Designing a Minibinder for 6-Carboxy-5,6,7,8-Tetrahydropterin Synthase

How can a small helical protein grip a surface of strands and loops, where exposed backbone, nonpolar side chains and charges of both signs lie close together? Polar groups that give up water need new partners, and nonpolar groups need a close fit. This site on 6-carboxy-5,6,7,8-tetrahydropterin synthase poses both problems to a 70-residue binder.

Target: MYQLAICRDFIAQHYLVGGDWGAENQRHSHHYRVEIQIEHDRLDSHGYLIDIVDLENALSAVIERFKDVTLNDLSEFDGLNPSLEHFARIIHEGLQSRLDFGEQKLIVKLWENERDWAGYRE

Starting binder: MTVEEAVEQMEEWLRNGQYVDILHLLKEIVREDPEKAERIYRRMAEIAEAPDDWDSRGVRERLREILEAR

Predicted complex (target, then binder):
Amino acid sequence: MYQLAICRDFIAQHYLVGGDWGAENQRHSHHYRVEIQIEHDRLDSHGYLIDIVDLENALSAVIERFKDVTLNDLSEFDGLNPSLEHFARIIHEGLQSRLDFGEQKLIVKLWENERDWAGYRE
Amino acid sequence: MTVEEAVEQMEEWLRNGQYVDILHLLKEIVREDPEKAERIYRRMAEIAEAPDDWDSRGVRERLREILEAR
């Protein structure tokens, strides 16, 4: 399998609902890192997976929706706590709506700290 | 709002983990007075240089991006 990955960092904010979580019930921000991985067993006639510039532009467009905002206010999170798992899936959906990956596998990983991540894949 | 007043408010938000509020105020100031915004950024960069942790790195990068986008 051939692989390509790109990363972006951004800031967003959320709060927990549905209980007394102390400080977590107030708006608090996280530094997120998102990694996008493409996998396929074949390259195109020029020896590439998807065009990395197109992938970078699509990821930047998706992140523009989520950066510098309170996630709870976005319709993508209606009825959902903005968990790392939900957010990874929502980013994956945003990428699929902007770029045709064909048979190539799209994998999203999302960090809100140095160590721990959640991901989404088909 | 003076440079000192803005920095004071942003320091409080920084201590409380309310970074999006910092970013919104800086964006507003950048629109009205870019030179004041740069002075605030320099003060915030000095203050945020304490431990080089995950959140501090993200906040510093975002502040820089906001100034450069003007």

All structures and effects described here are predictions from models, untested by experiment. Each mutant is built on and compared with the current lead, the best design so far. Changes are always in the binder.

Q: What happens when Gly17 goes to His and Leu23 to Ala?

A: Predicted affinity rises. In a binder loop, His17 keeps glycine's backbone hydrogen bond to target Ser29 and adds another, while binder Gln18 gains one to the backbone of target Arg27. In helix 2, Ala23 gives up leucine's packing against target Ile11 and only grazes Asp68. The extra bonds may explain the gain, though neither change is tested alone. This mutant becomes the current lead.

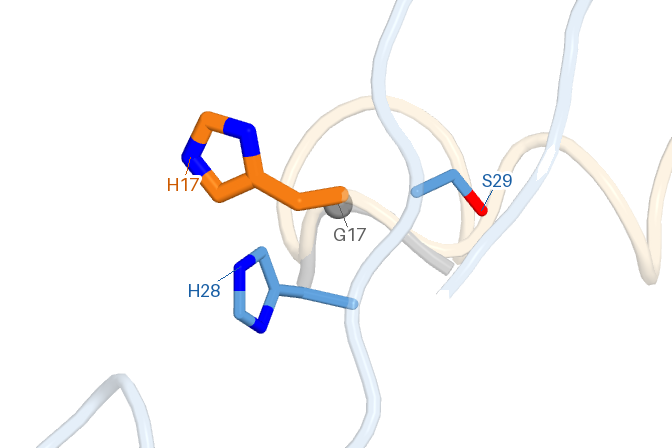
Gly17 to His near target His28 and Ser29, with old side chains gray, new ones orange and target residues blue. The close-ups each come from a single predicted structure, whose polar contacts are dashed; the text goes by what most predictions agree on, which may be fewer bonds.

Q: What about Asp21 to Met with Arg62 to Thr?

A: The pair is expected to reduce affinity. Met21 loses aspartate's salt bridge to target Arg27. In helix 4, Thr62 still meets target Ile11 but loses arginine's salt bridge to Asp68. Binder His17 also drops a hydrogen bond, and the lost polar pairings probably outweigh new packing between binder Val20 and target Ile11.

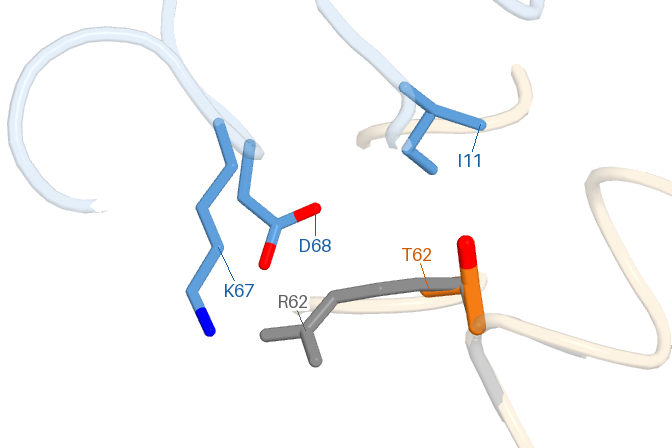
Arg62 to Thr, with target Ile11, Lys67 and Asp68.

Q: How does Val20 to Leu with Arg57 to Val fare?

A: Predicted affinity falls sharply. Val20, in helix 2, nestles against target Ala12, Gln13 and Asp68; the longer leucine trades Ala12 for Val69. Val57, in helix 4, cannot replace arginine's salt bridge to target Glu114. Either altered fit or lost charge could be responsible.

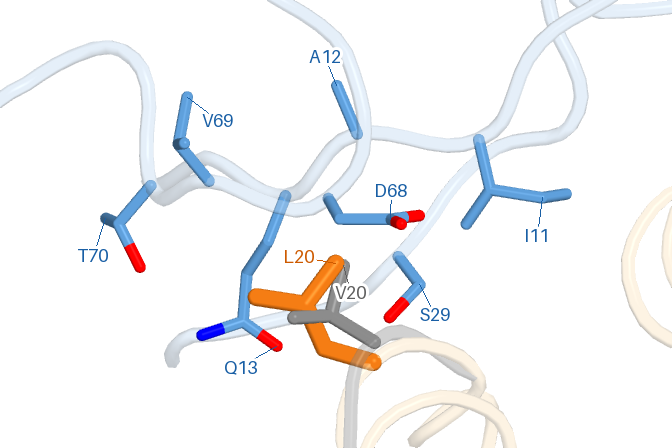
Val20 to Leu, with target Ala12, Gln13, Asp68 and Val69 among the residues drawn.

Q: Suppose Ala23 goes to Gly and Gly58 to Ala?

A: Modelled affinity falls. Ala58, in helix 4, rests against target Ile11 and His31, which glycine only brushes. However, Gly23 loses touch with the target and binder His17 loses a bond to target Ser29. Glycine may also loosen helix 2.

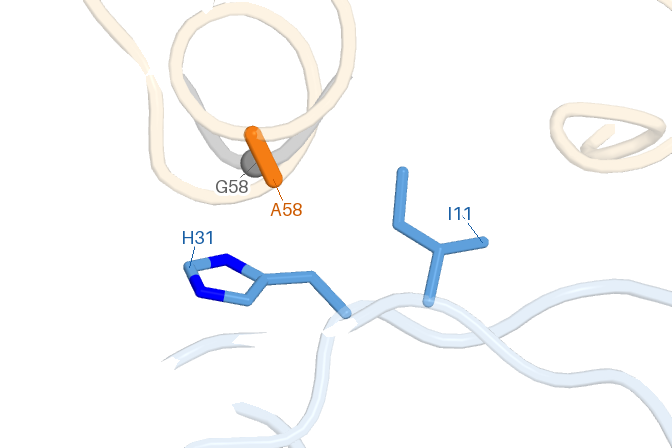
Gly58 to Ala beside target Ile11 and His31.

Q: What follows from Ala23 to Ser and Trp54 to Arg?

A: These changes are expected to reduce affinity. Ser23 gains a hydrogen bond to target Asp68. In helix 4, Trp54 hydrogen-bonds to target His31 and spreads across His31, Arg33 and Trp111 through Glu114. Arginine covers less of that patch and brings positive charge near Arg33, a plausible cost. Binder Arg57 loses its salt bridge too.

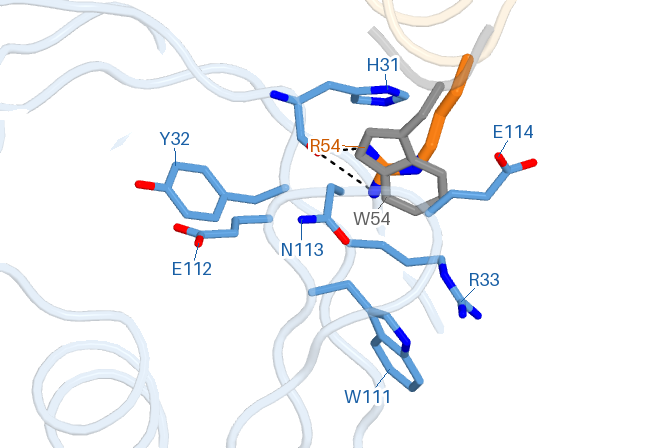
Trp54 to Arg, with target His31 through Arg33 and Trp111 through Glu114.

Q: And Trp54 to Leu with Arg62 to Met?

A: Predicted affinity drops steeply. Leu54 reaches only target His31 and Glu114, and lacks a ring nitrogen to donate a hydrogen bond. Met62 lies against target Ile11 and Asp68 without a salt bridge, and binder Arg57 loses its own. Nonpolar bulk alone seems a poor substitute for this pair.

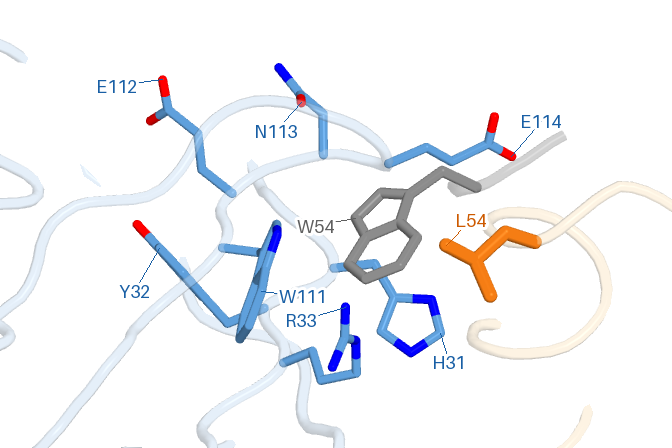
Trp54 to Leu, with target His31, Arg33, Trp111 and their neighbors.

Q: What do Val20 to Phe and Trp54 to Gln do?

A: A large fall in affinity is predicted. The mutant cannot be placed reliably, so its contacts are unknown. Phenylalanine might crowd valine's seat by target Ala12, and glutamine lacks tryptophan's broad face.

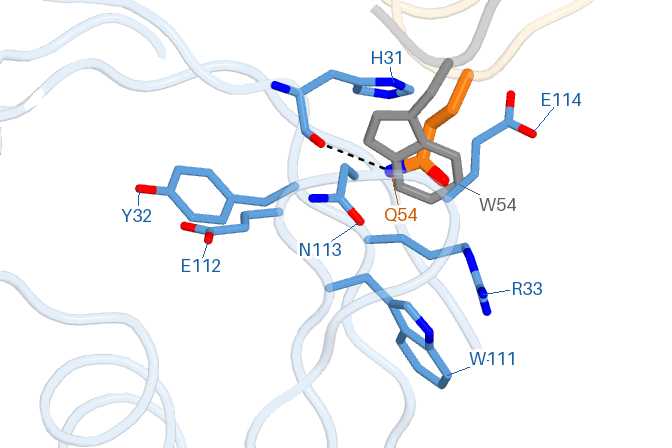
Trp54 to Gln, with target His31, Arg33, Trp111 and nearby residues.

Q: How about Ala23 to Tyr with Trp54 to Ser?

A: Here too, computed affinity falls greatly, and the binding geometry is uncertain. Serine is presumably too small to cover tryptophan's patch, while tyrosine adds bulk where alanine just reaches target Asp68.

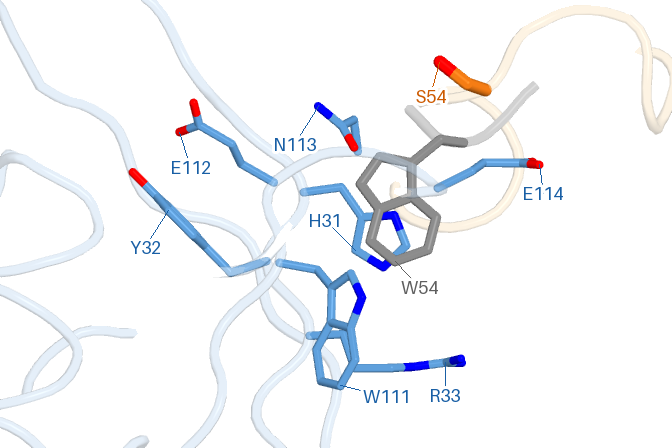
Trp54 to Ser, laid onto the earlier design's pose, near target His31, Arg33 and Trp111.

Q: What if Val20 goes to Lys and Glu65 to Ile?

A: This is expected to reduce affinity severely. No trustworthy arrangement emerges, so contacts cannot settle why. Glu65, in helix 4, only skims target Lys67, which casts more suspicion on putting a long, charged chain in valine's place.

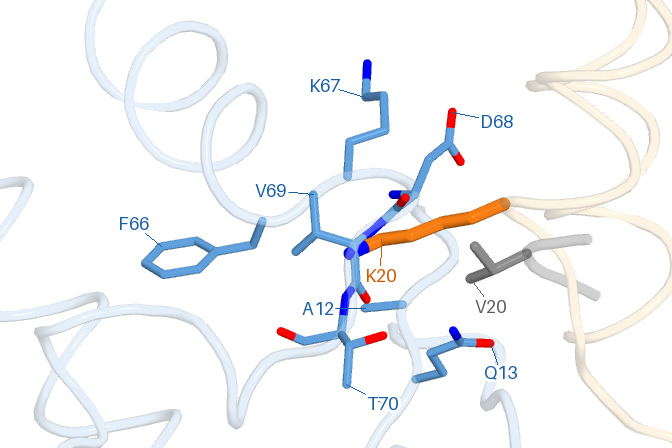
Val20 to Lys, laid onto the earlier design's pose, near target Ala12, Gln13 and Asp68.

Q: Where do Tyr19 to Ile and Ala23 to Tyr take us?

A: Predicted affinity falls a long way. Ile19, in helix 2, preserves tyrosine's contacts with target Ile11 and Ser29, and Tyr23 gains packing against Ile11 and Asp68. Yet binder Gln18 loses its hydrogen bond and binder Arg62 leaves target Ile11. The new ring may be displacing useful interactions.

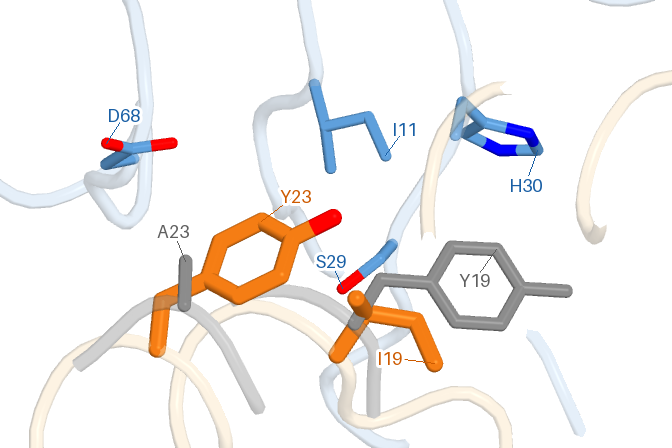
Tyr19 to Ile and Ala23 to Tyr, with target Ile11, Ser29, His30 and Asp68.

Q: What comes of Gly58 to Ala with Arg62 to Lys?

A: Modelled affinity declines. Ala58 again fits against target Ile11 and His31. Lys62 retains the salt bridge to target Asp68 but loses arginine's packing, including against Ile11. Charge alone may not suffice, although Ala58, now in two weaker mutants, could share the blame.

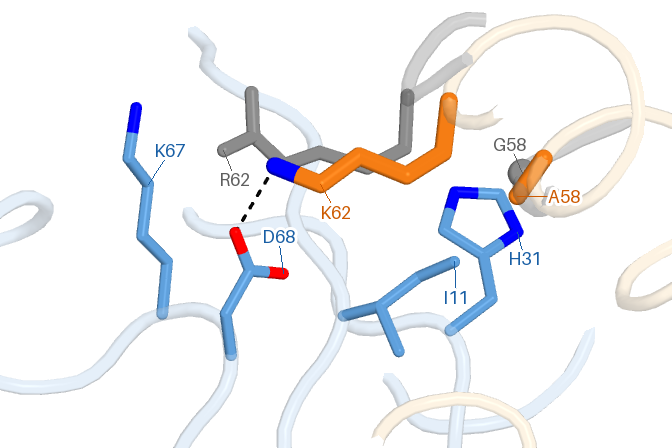
Arg62 to Lys and Gly58 to Ala, with target Ile11, His31, Lys67 and Asp68.

Q: What about Pro51 to Ile and Arg60 to Lys?

A: These changes are expected to enhance affinity. Neither position, in helices 3 and 4 respectively, touches the target consistently before or after, so contacts do not explain the gain. An effect on the binder's own shape is possible. Both changes are carried into the current lead.

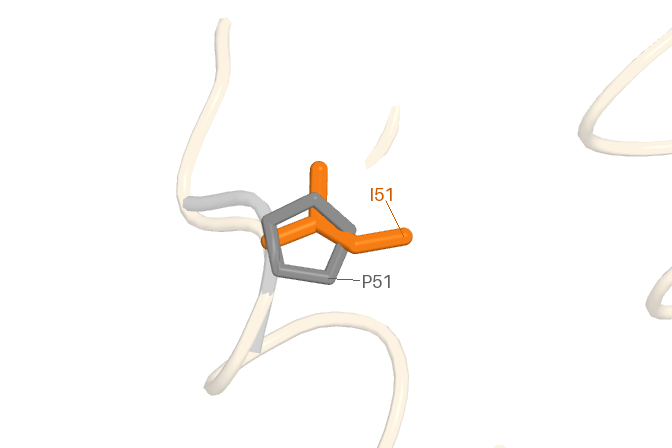
Pro51 to Ile, with no target residue close enough to draw.

Q: How do Ala23 to Lys and Val59 to Ile compare?

A: Predicted affinity is essentially unchanged. Lys23 meets target Ile11 and forms a salt bridge to Asp68, while Ile59, in helix 4, sits more firmly against Ile11. Meanwhile, binder His24 and Arg62 lose their bonds to target Asp68, which seems merely to swap partners. The current lead stands.

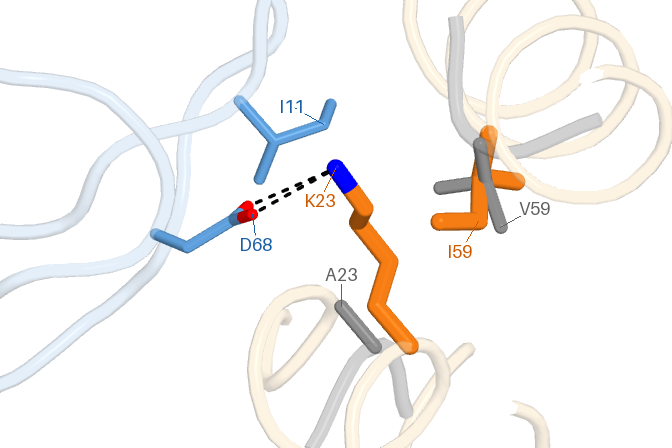
Ala23 to Lys and Val59 to Ile, with target Ile11 and Asp68.

Q: Suppose Gln18 goes to His and Val20 to Gln?

A: Computed affinity plunges. His18 loses glutamine's hydrogen bond to the backbone of target Arg27. Gln20 bonds to target Gln13, Thr70 and the Asp68 backbone, but leaves Ala12. Those bonds may not repay the cost of stripping water from a polar side chain.

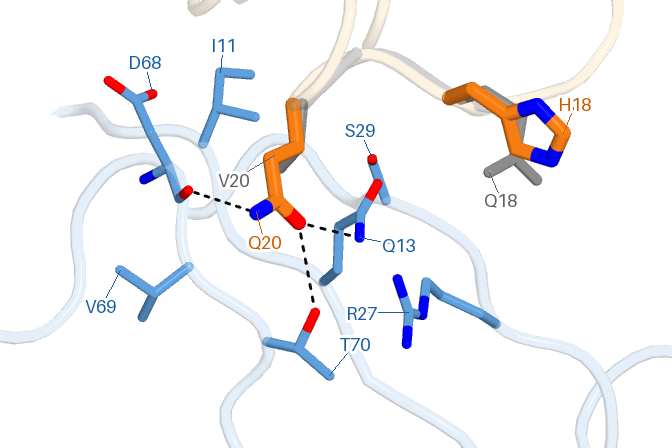
Val20 to Gln and Gln18 to His, with target Gln13, Arg27, Asp68 and Thr70 among those drawn.

Q: And Gln18 to Val with Glu65 to Asp?

A: Predicted affinity falls. Valine's side chain cannot hydrogen-bond to target Arg27, and the shorter Asp65 loses glutamate's faint contacts with target Asp9 and Lys67. The missing hydrogen bond is the likelier cause.

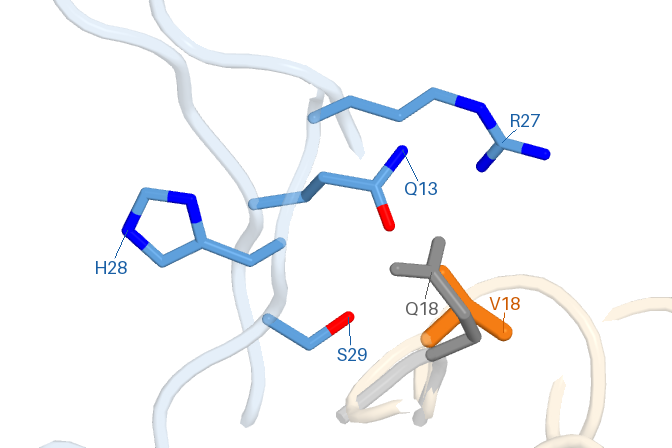
Gln18 to Val near target Gln13, Arg27, His28 and Ser29.

Q: What happens with Ala23 to Leu and Lys27 to Arg?

A: The mutant is expected to have lower affinity. Leu23 restores the starting design's packing against target Ile11 and Asp68, and binder Arg27, in helix 2, keeps lysine's salt bridge to Asp68. No lost contact explains the result, though it fits the earlier gain when leucine was removed.

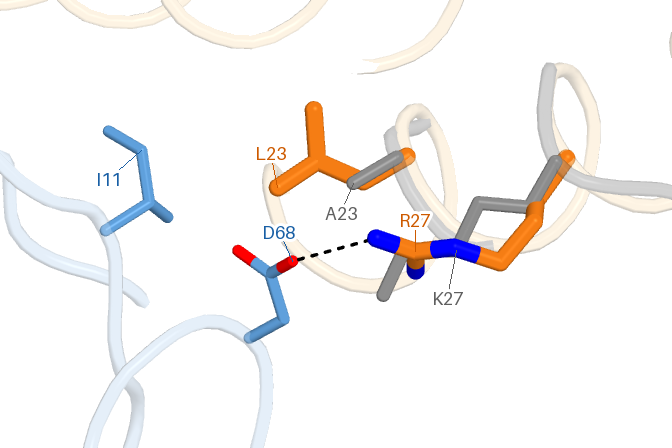
Ala23 to Leu and Lys27 to Arg, with target Ile11 and Asp68.

The best design overall carries Gly17 to His, Leu23 to Ala, Pro51 to Ile and Arg60 to Lys. Its interface is modelled with confidence, and its predicted affinity is far above that of the start.

Final binder: MTVEEAVEQMEEWLRNHQYVDIAHLLKEIVREDPEKAERIYRRMAEIAEAIDDWDSRGVKERLREILEAR

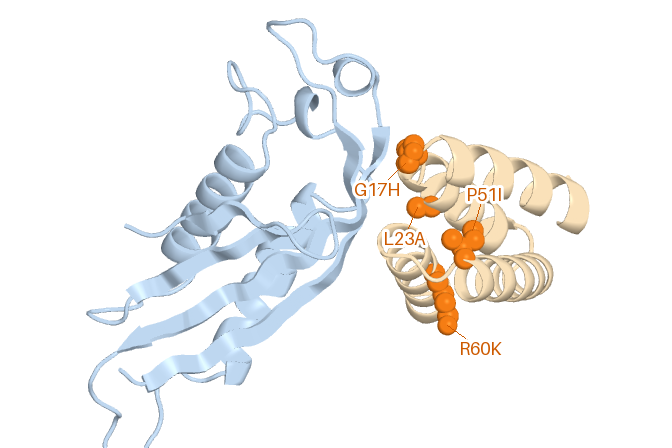
The whole final complex, with the target pale blue, the binder pale orange and side chains that differ from the start as orange spheres.

So what does this target want? Since every mutant pairs two changes, preferences at single positions are inferences. The predictions favor a broad, hydrogen-bonding aromatic at binder position 54, tryptophan, spanning target His31, Arg33 and Trp111 through Glu114. They favor compact, nonpolar valine at binder 20, against target Ala12 and Gln13. Binder residues 17, 19 and 20 should offer backbone hydrogen bonds to target Ser29, with binder Gln18 reaching the backbone of target Arg27.

Around these, the predictions favor binder Arg57 opposite target Glu114, and binder His24, Lys27 and Arg62 around target Asp68. Alanine suits binder position 23, though lysine appears tolerated. They argue against replacing Trp54, enlarging Val20, putting tyrosine at 23, or surrendering established polar pairings for extra packing.